# Side-chain changes in a minibinder against a Ligilactobacillus protein

The target was a helix-turn-helix type 11 domain-containing protein from Ligilactobacillus.

Target sequence: MTETINGIPTSKTLSDIFNVVCNSSLDNPVKTKQLILLTGLNERQLRDAINTLRFMYGVPIGAVRGTKKNGYYLINTQDALLETIAPIRSQAREELKLIRKLTTNFNEWKEVQQQ

Starting binder: SLENDLTPDSLAKIKRSIDQYLDILFKNNPDFSEEAKAEAIRRGKIVYRPFVRDYEREQAALAQ

Predicted starting complex, target first:
Amino acid sequence: MTETINGIPTSKTLSDIFNVVCNSSLDNPVKTKQLILLTGLNERQLRDAINTLRFMYGVPIGAVRGTKKNGYYLINTQDALLETIAPIRSQAREELKLIRKLTTNFNEWKEVQQQ
Amino acid sequence: SLENDLTPDSLAKIKRSIDQYLDILFKNNPDFSEEAKAEAIRRGKIVYRPFVRDYEREQAALAQ
């Protein structure tokens, strides 16, 4: 398959994904399986291509979140933005809470040990 | 390969897709300030530019 070079998606593959996703929305996302069929990428490669479009090309691509991870869409409303980022923000908050808790627990045990 | 290379039609389609997205974005967000609209247009150019650069590199490589 020539959809990647050295593990990097080709510009043609990125453009194909972009053009299909560009006409989609939160209410009408492009299914992950459709993008896999279109591009010949596996799911990991597709995630990498989407992240390349997000981070290197600046495309505001959202993902449908759920038990089956059904697709991607272009964010074209404020409500779609909030729905896209809400679960990501919630997960990040939980990870930050864990970091703070571990730090506090270690320092408290350290103080007890020093006594 | 040439089948995986960008073409002038690829670039035209990308530009059309960006313009269509901006039209939808502005229609869905009528309260955007003029500064927000100008920024979205600038972001569309930022999306487009890397594809143009890739096309130009591919053409230069084919000329080798």

All structures and outcomes here were computed, and none was confirmed by experiment.

## Design 1: I24V and V47F

In the starting binder, our first template, I24 rested on target N76, and V47 on target F18 and V59. Changing both hurt predicted binding, so the template stayed. The variant had no reliable pose. Valine may have fallen short of N76, or phenylalanine may have crowded its neighbours.

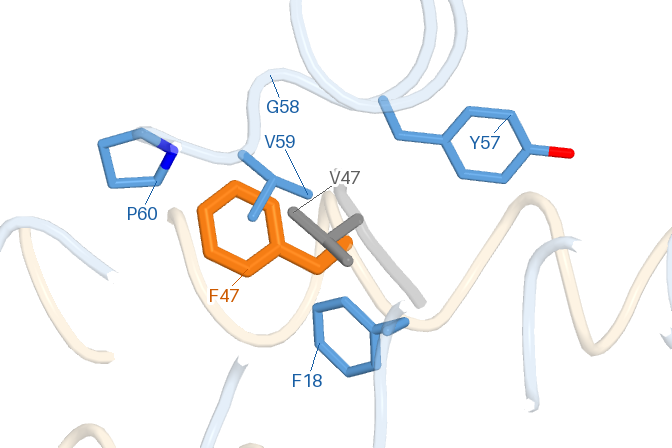
V47F, with the old side chain gray, the new one orange, and target F18, Y57, V59 and P60 blue. In every panel, a dashed line is a polar contact in that particular model; some don't hold up in repeat predictions, and the text doesn't count them.

## Design 2: E3I and D5L

Binder E3 and D5, in the N-terminal loop, only grazed target K12. What these changes did was boost predicted binding, and this design became the template. I3 found no steady partner and L5 still only grazed K12, so the contacts did not explain the gain.

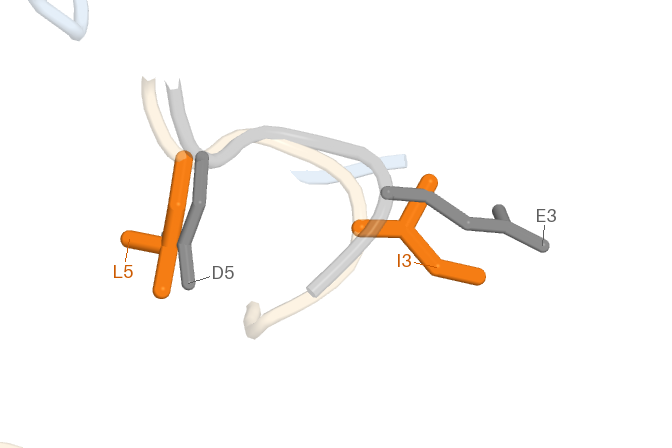
E3I and D5L, with no target residue near enough to draw.

## Design 3: S17Y

Binder S17, in helix 1, lay against target F18 and C22 and hydrogen-bonded to target N19. Tyrosine was predicted to be strongly unfavorable and was dropped. No dependable pose emerged, probably because the ring was too large for a site that had fitted serine.

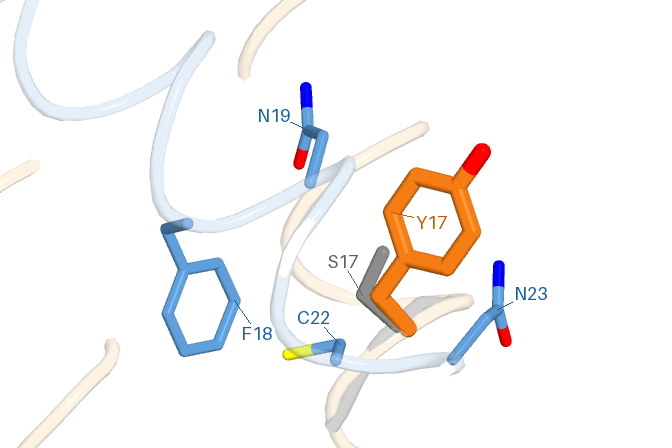
S17Y beside target F18, N19, C22 and N23.

## Design 4: N4S and I18Y

In this template, binder N4 brushed the target's N-terminus, T10 and K12, while binder I18 sat on target F18. Predicted affinity declined steeply, and neither change was kept. The pose became uncertain. Tyrosine could have crowded F18, but its effect could not be separated from that of the shorter loop side chain.

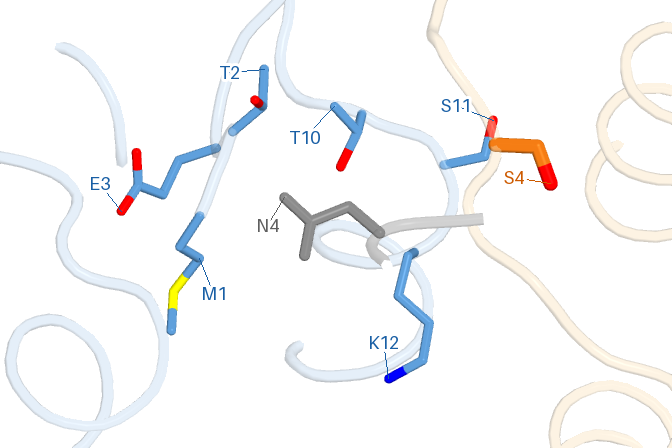
N4S, laid onto the earlier design's pose, near target M1, T2, E3, T10 and K12.

## Design 5: N4D and D54H

Binder N4 made only those glancing contacts, whereas D54, in helix 2, hydrogen-bonded to target S11 and Y57. In this variant, modelled recognition was far poorer than in the template, which stood. It could not be placed reliably. Histidine may have failed to bridge the two hydroxyls, though the new charge at position 4 could also have mattered.

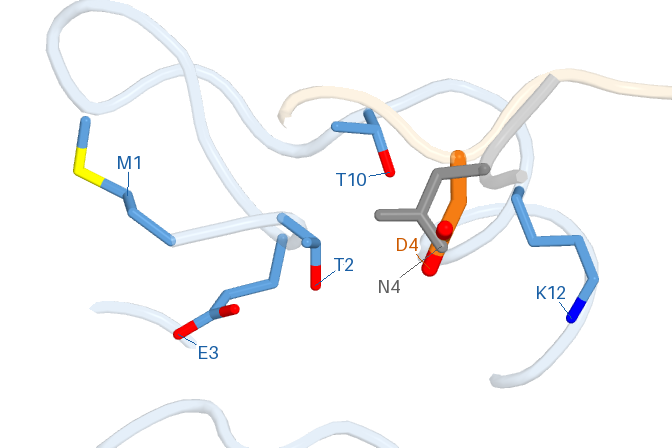
N4D near target M1, T2, E3, T10 and K12.

## Design 6: I14L and Y21V

Binder I14 touched target S15 and F18. Binder Y21 lay on target L74 and N76 and hydrogen-bonded to the backbone of target I75. The pair badly hurt predicted binding and was discarded. There was no trustworthy pose, but valine lacks tyrosine's reach and hydroxyl, making it my main suspect.

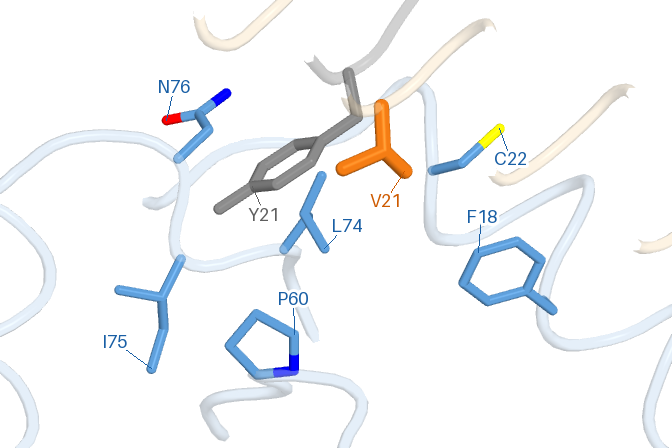
Y21V among target F18, P60, L74, I75 and N76.

## Design 7: P50Q and F51M

In binder helix 2, P50 met target Y57, and F51 covered target L14, S15 and Y57. These changes sharply reduced computed binding, leaving the template as it was. The binder had no settled placement. Losing the aromatic ring, adding a polar amide next door, or both may have loosened this hydrophobic patch.

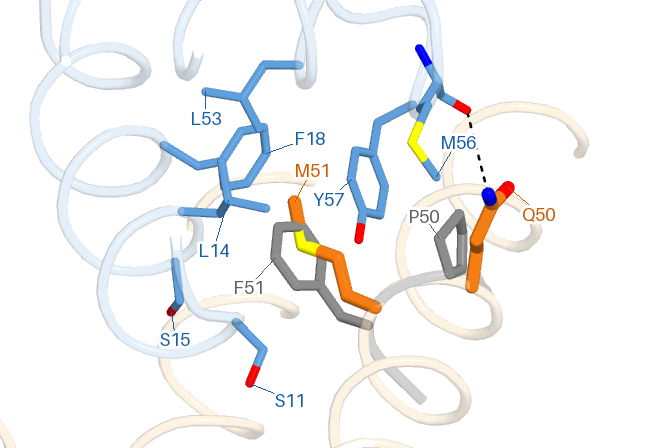
F51M and P50Q facing target L14, S15, F18 and Y57.

## Design 8: S10D

Binder S10, early in helix 1, scarcely reached target K12. Aspartate was favorable in the prediction and joined the template. D10 pressed against K12 and formed a salt bridge with it, which apparently outweighed any repulsion from nearby target D16.

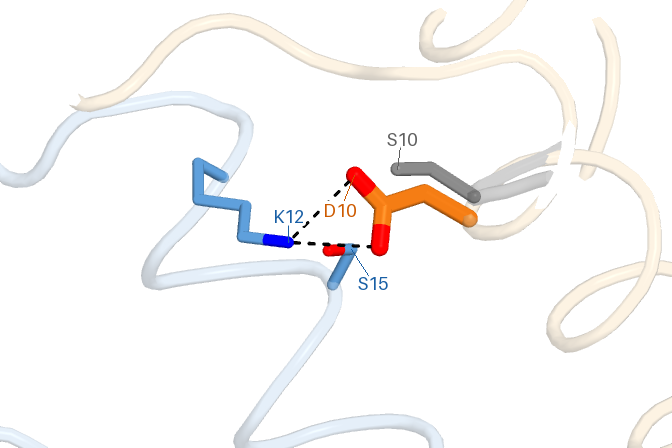
S10D with target K12 and S15.

## Design 9: I14F and S17W

Binder I14 contacted target S15 and F18, while binder S17 hydrogen-bonded to target N19 and touched C22. Expected affinity fell far below the template's, and the pair was rejected. No convincing pose remained. Two large rings a turn apart plausibly held helix 1 off the surface.

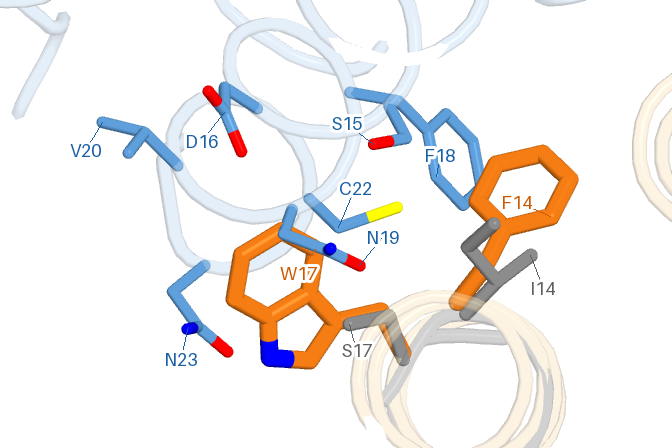
S17W and I14F, laid onto the earlier design's pose, against target S15, F18, N19 and C22.

## Design 10: I14S and V47M

Binder I14 and V47 both leaned on target F18, and also touched target S15 and V59, respectively. Predicted recognition was much poorer in this variant, so the template held. Its pose was unresolved. Serine may have removed needed hydrophobic surface, or methionine may have been too long for valine's place.

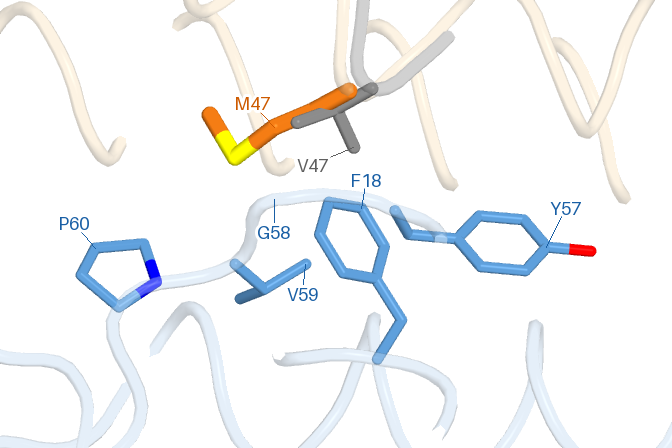
V47M beside target F18, Y57, V59 and P60.

## Design 11: S17T and N29H

Binder S17 hydrogen-bonded to target N19, and binder N29, in the loop after helix 1, to the backbone of target N76. Together the changes severely hurt modelled binding and were not kept. Without a reliable pose, I could only suspect that threonine's branch fitted poorly or that histidine lost the backbone bond.

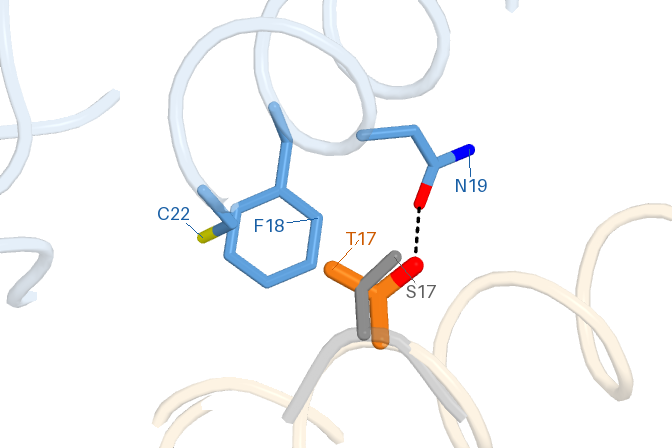
S17T next to target F18, N19 and C22.

## Design 12: I3E and S17N

Binder I3, which had no lasting target contact, reverted to glutamate, and asparagine replaced the serine facing target N19 and C22. The effect was to boost predicted binding, and both changes entered the template.

Binder E3 skimmed target M1 and K12, and N17 kept serine's contacts. Elsewhere, binder I14 lost touch with target S15, and binder D54 lost its hydrogen bond to target Y57. The small amide may have offered better bonding geometry, but the contacts gave no clear explanation, and neither change was tested alone.

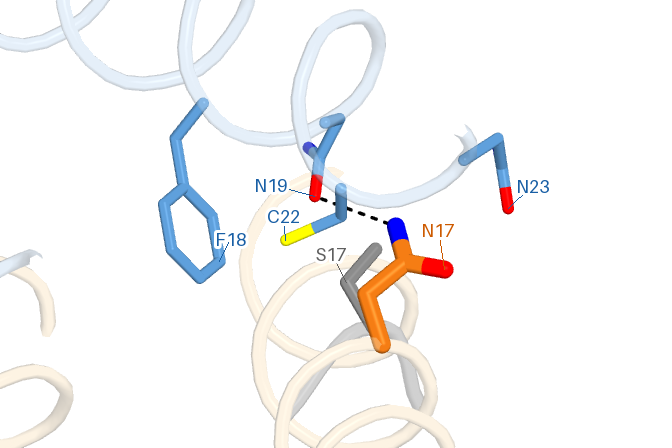
S17N with target F18, N19, C22 and N23.

## Design 13: N4S

Binder N4 now lay against target T2 and hydrogen-bonded to its backbone. Serine was computed to be highly unfavorable, so asparagine stayed. S4 still touched T2 but lacked the bond, perhaps for want of reach. This suggested that N4S had also contributed to the decline in design 4.

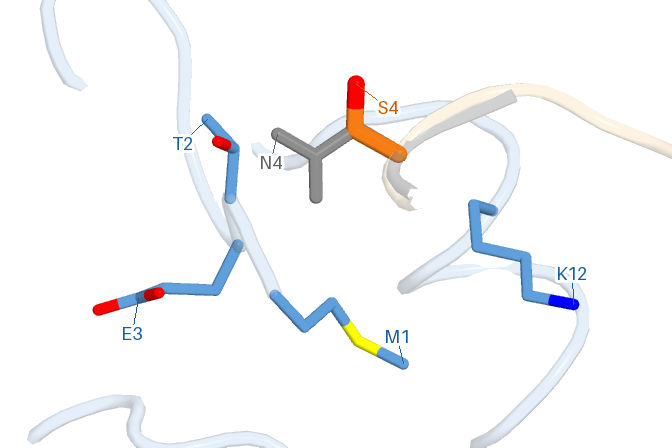
N4S near target M1, T2, E3 and K12.

## Design 14: N17Q

Binder N17 hydrogen-bonded to target N19 and rested on C22. With glutamine, predicted affinity dropped far below that of the template, which was retained. One extra methylene left no dependable pose. As with tyrosine, I inferred that this site had little room for a longer side chain.

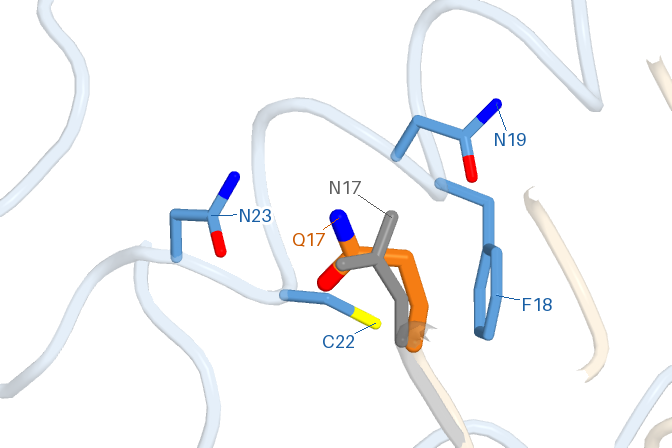
N17Q beside target F18, N19, C22 and N23.

## Design 15: Q20N and P50M

Binder Q20 just brushed target N23, and binder P50 sat on target Y57. Modelled recognition improved in this variant, making it the template. N20 had no persistent contact, while M50 stayed on Y57. Binder F51 gained contact with target F18, and binder D54 recovered its bond to Y57. Replacing proline may have let helix 2 settle better, although Q20N could have contributed.

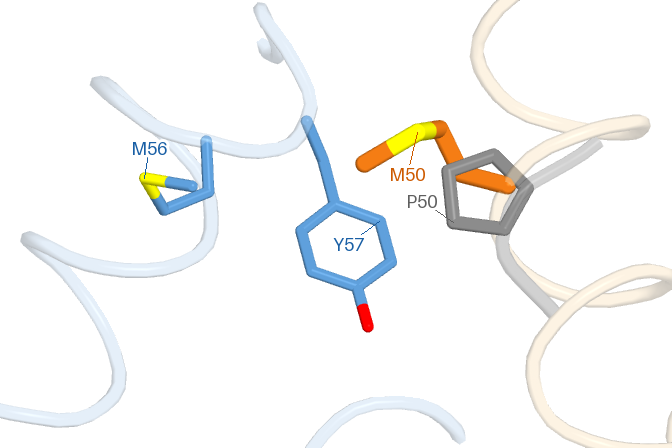
P50M with target M56 and Y57.

## Design 16: R53A

Binder R53, in helix 2, made only marginal contact with target Y57. Alanine neither helped nor hurt predicted binding appreciably, and the template kept arginine. A53 made no steady contact, suggesting that this side chain contributed little.

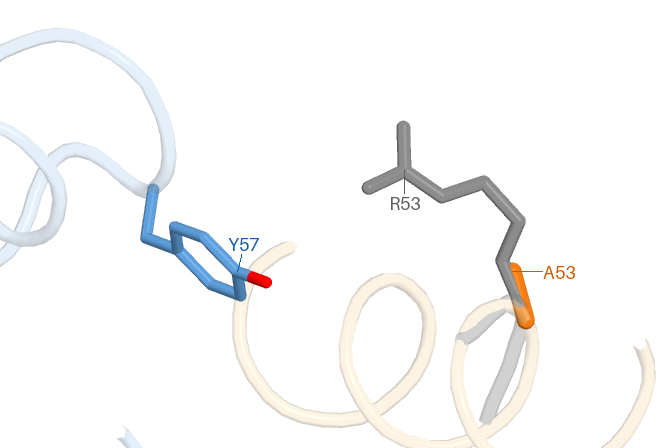
R53A near target Y57.

## The final design and what the target favors

Design 15 was the best overall. It carried D5L, S10D, S17N, Q20N and P50M, and was predicted to bind far better than the start, with a confidently modelled interface.

Final binder: SLENLLTPDDLAKIKRNIDNYLDILFKNNPDFSEEAKAEAIRRGKIVYRMFVRDYEREQAALAQ

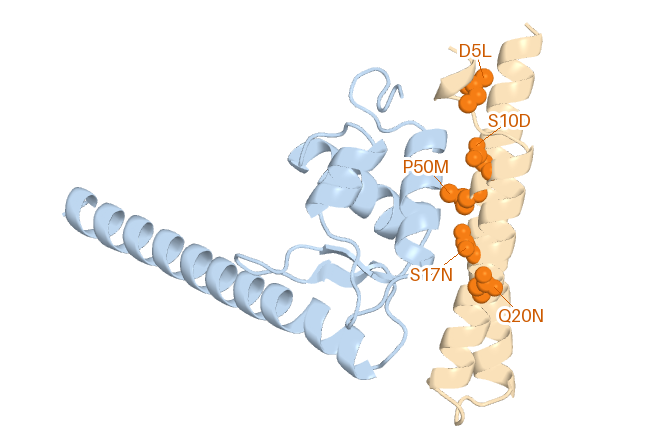
The final complex, with the target pale blue, the binder pale orange and side chains that differ from the start as orange spheres.

The predictions favored a hydrophobic centre, with binder I14, I18, V47 and F51 around target F18, and M50 and F51 on target Y57. Beside it, binder Y21 lay along target L74 to N76 and bonded to the backbone, supported by binder I24, L25 and N29 at N76. Those that were changed were only changed in pairs, so their individual needs remained inferences.

Among polar binder positions, the predictions favored aspartate at 10 for target K12, asparagine or serine at 17 for target N19, and probably aspartate at 54 for target S11 and Y57. They also preferred asparagine to serine at 4, although its backbone bond to target T2 was absent from the final model. Position 53 tolerated alanine. The predictions argued most clearly against long or bulky side chains at 17 and, more tentatively, against enlarging the aliphatic residues around target F18 or giving up the binder's rings at 21 and 51.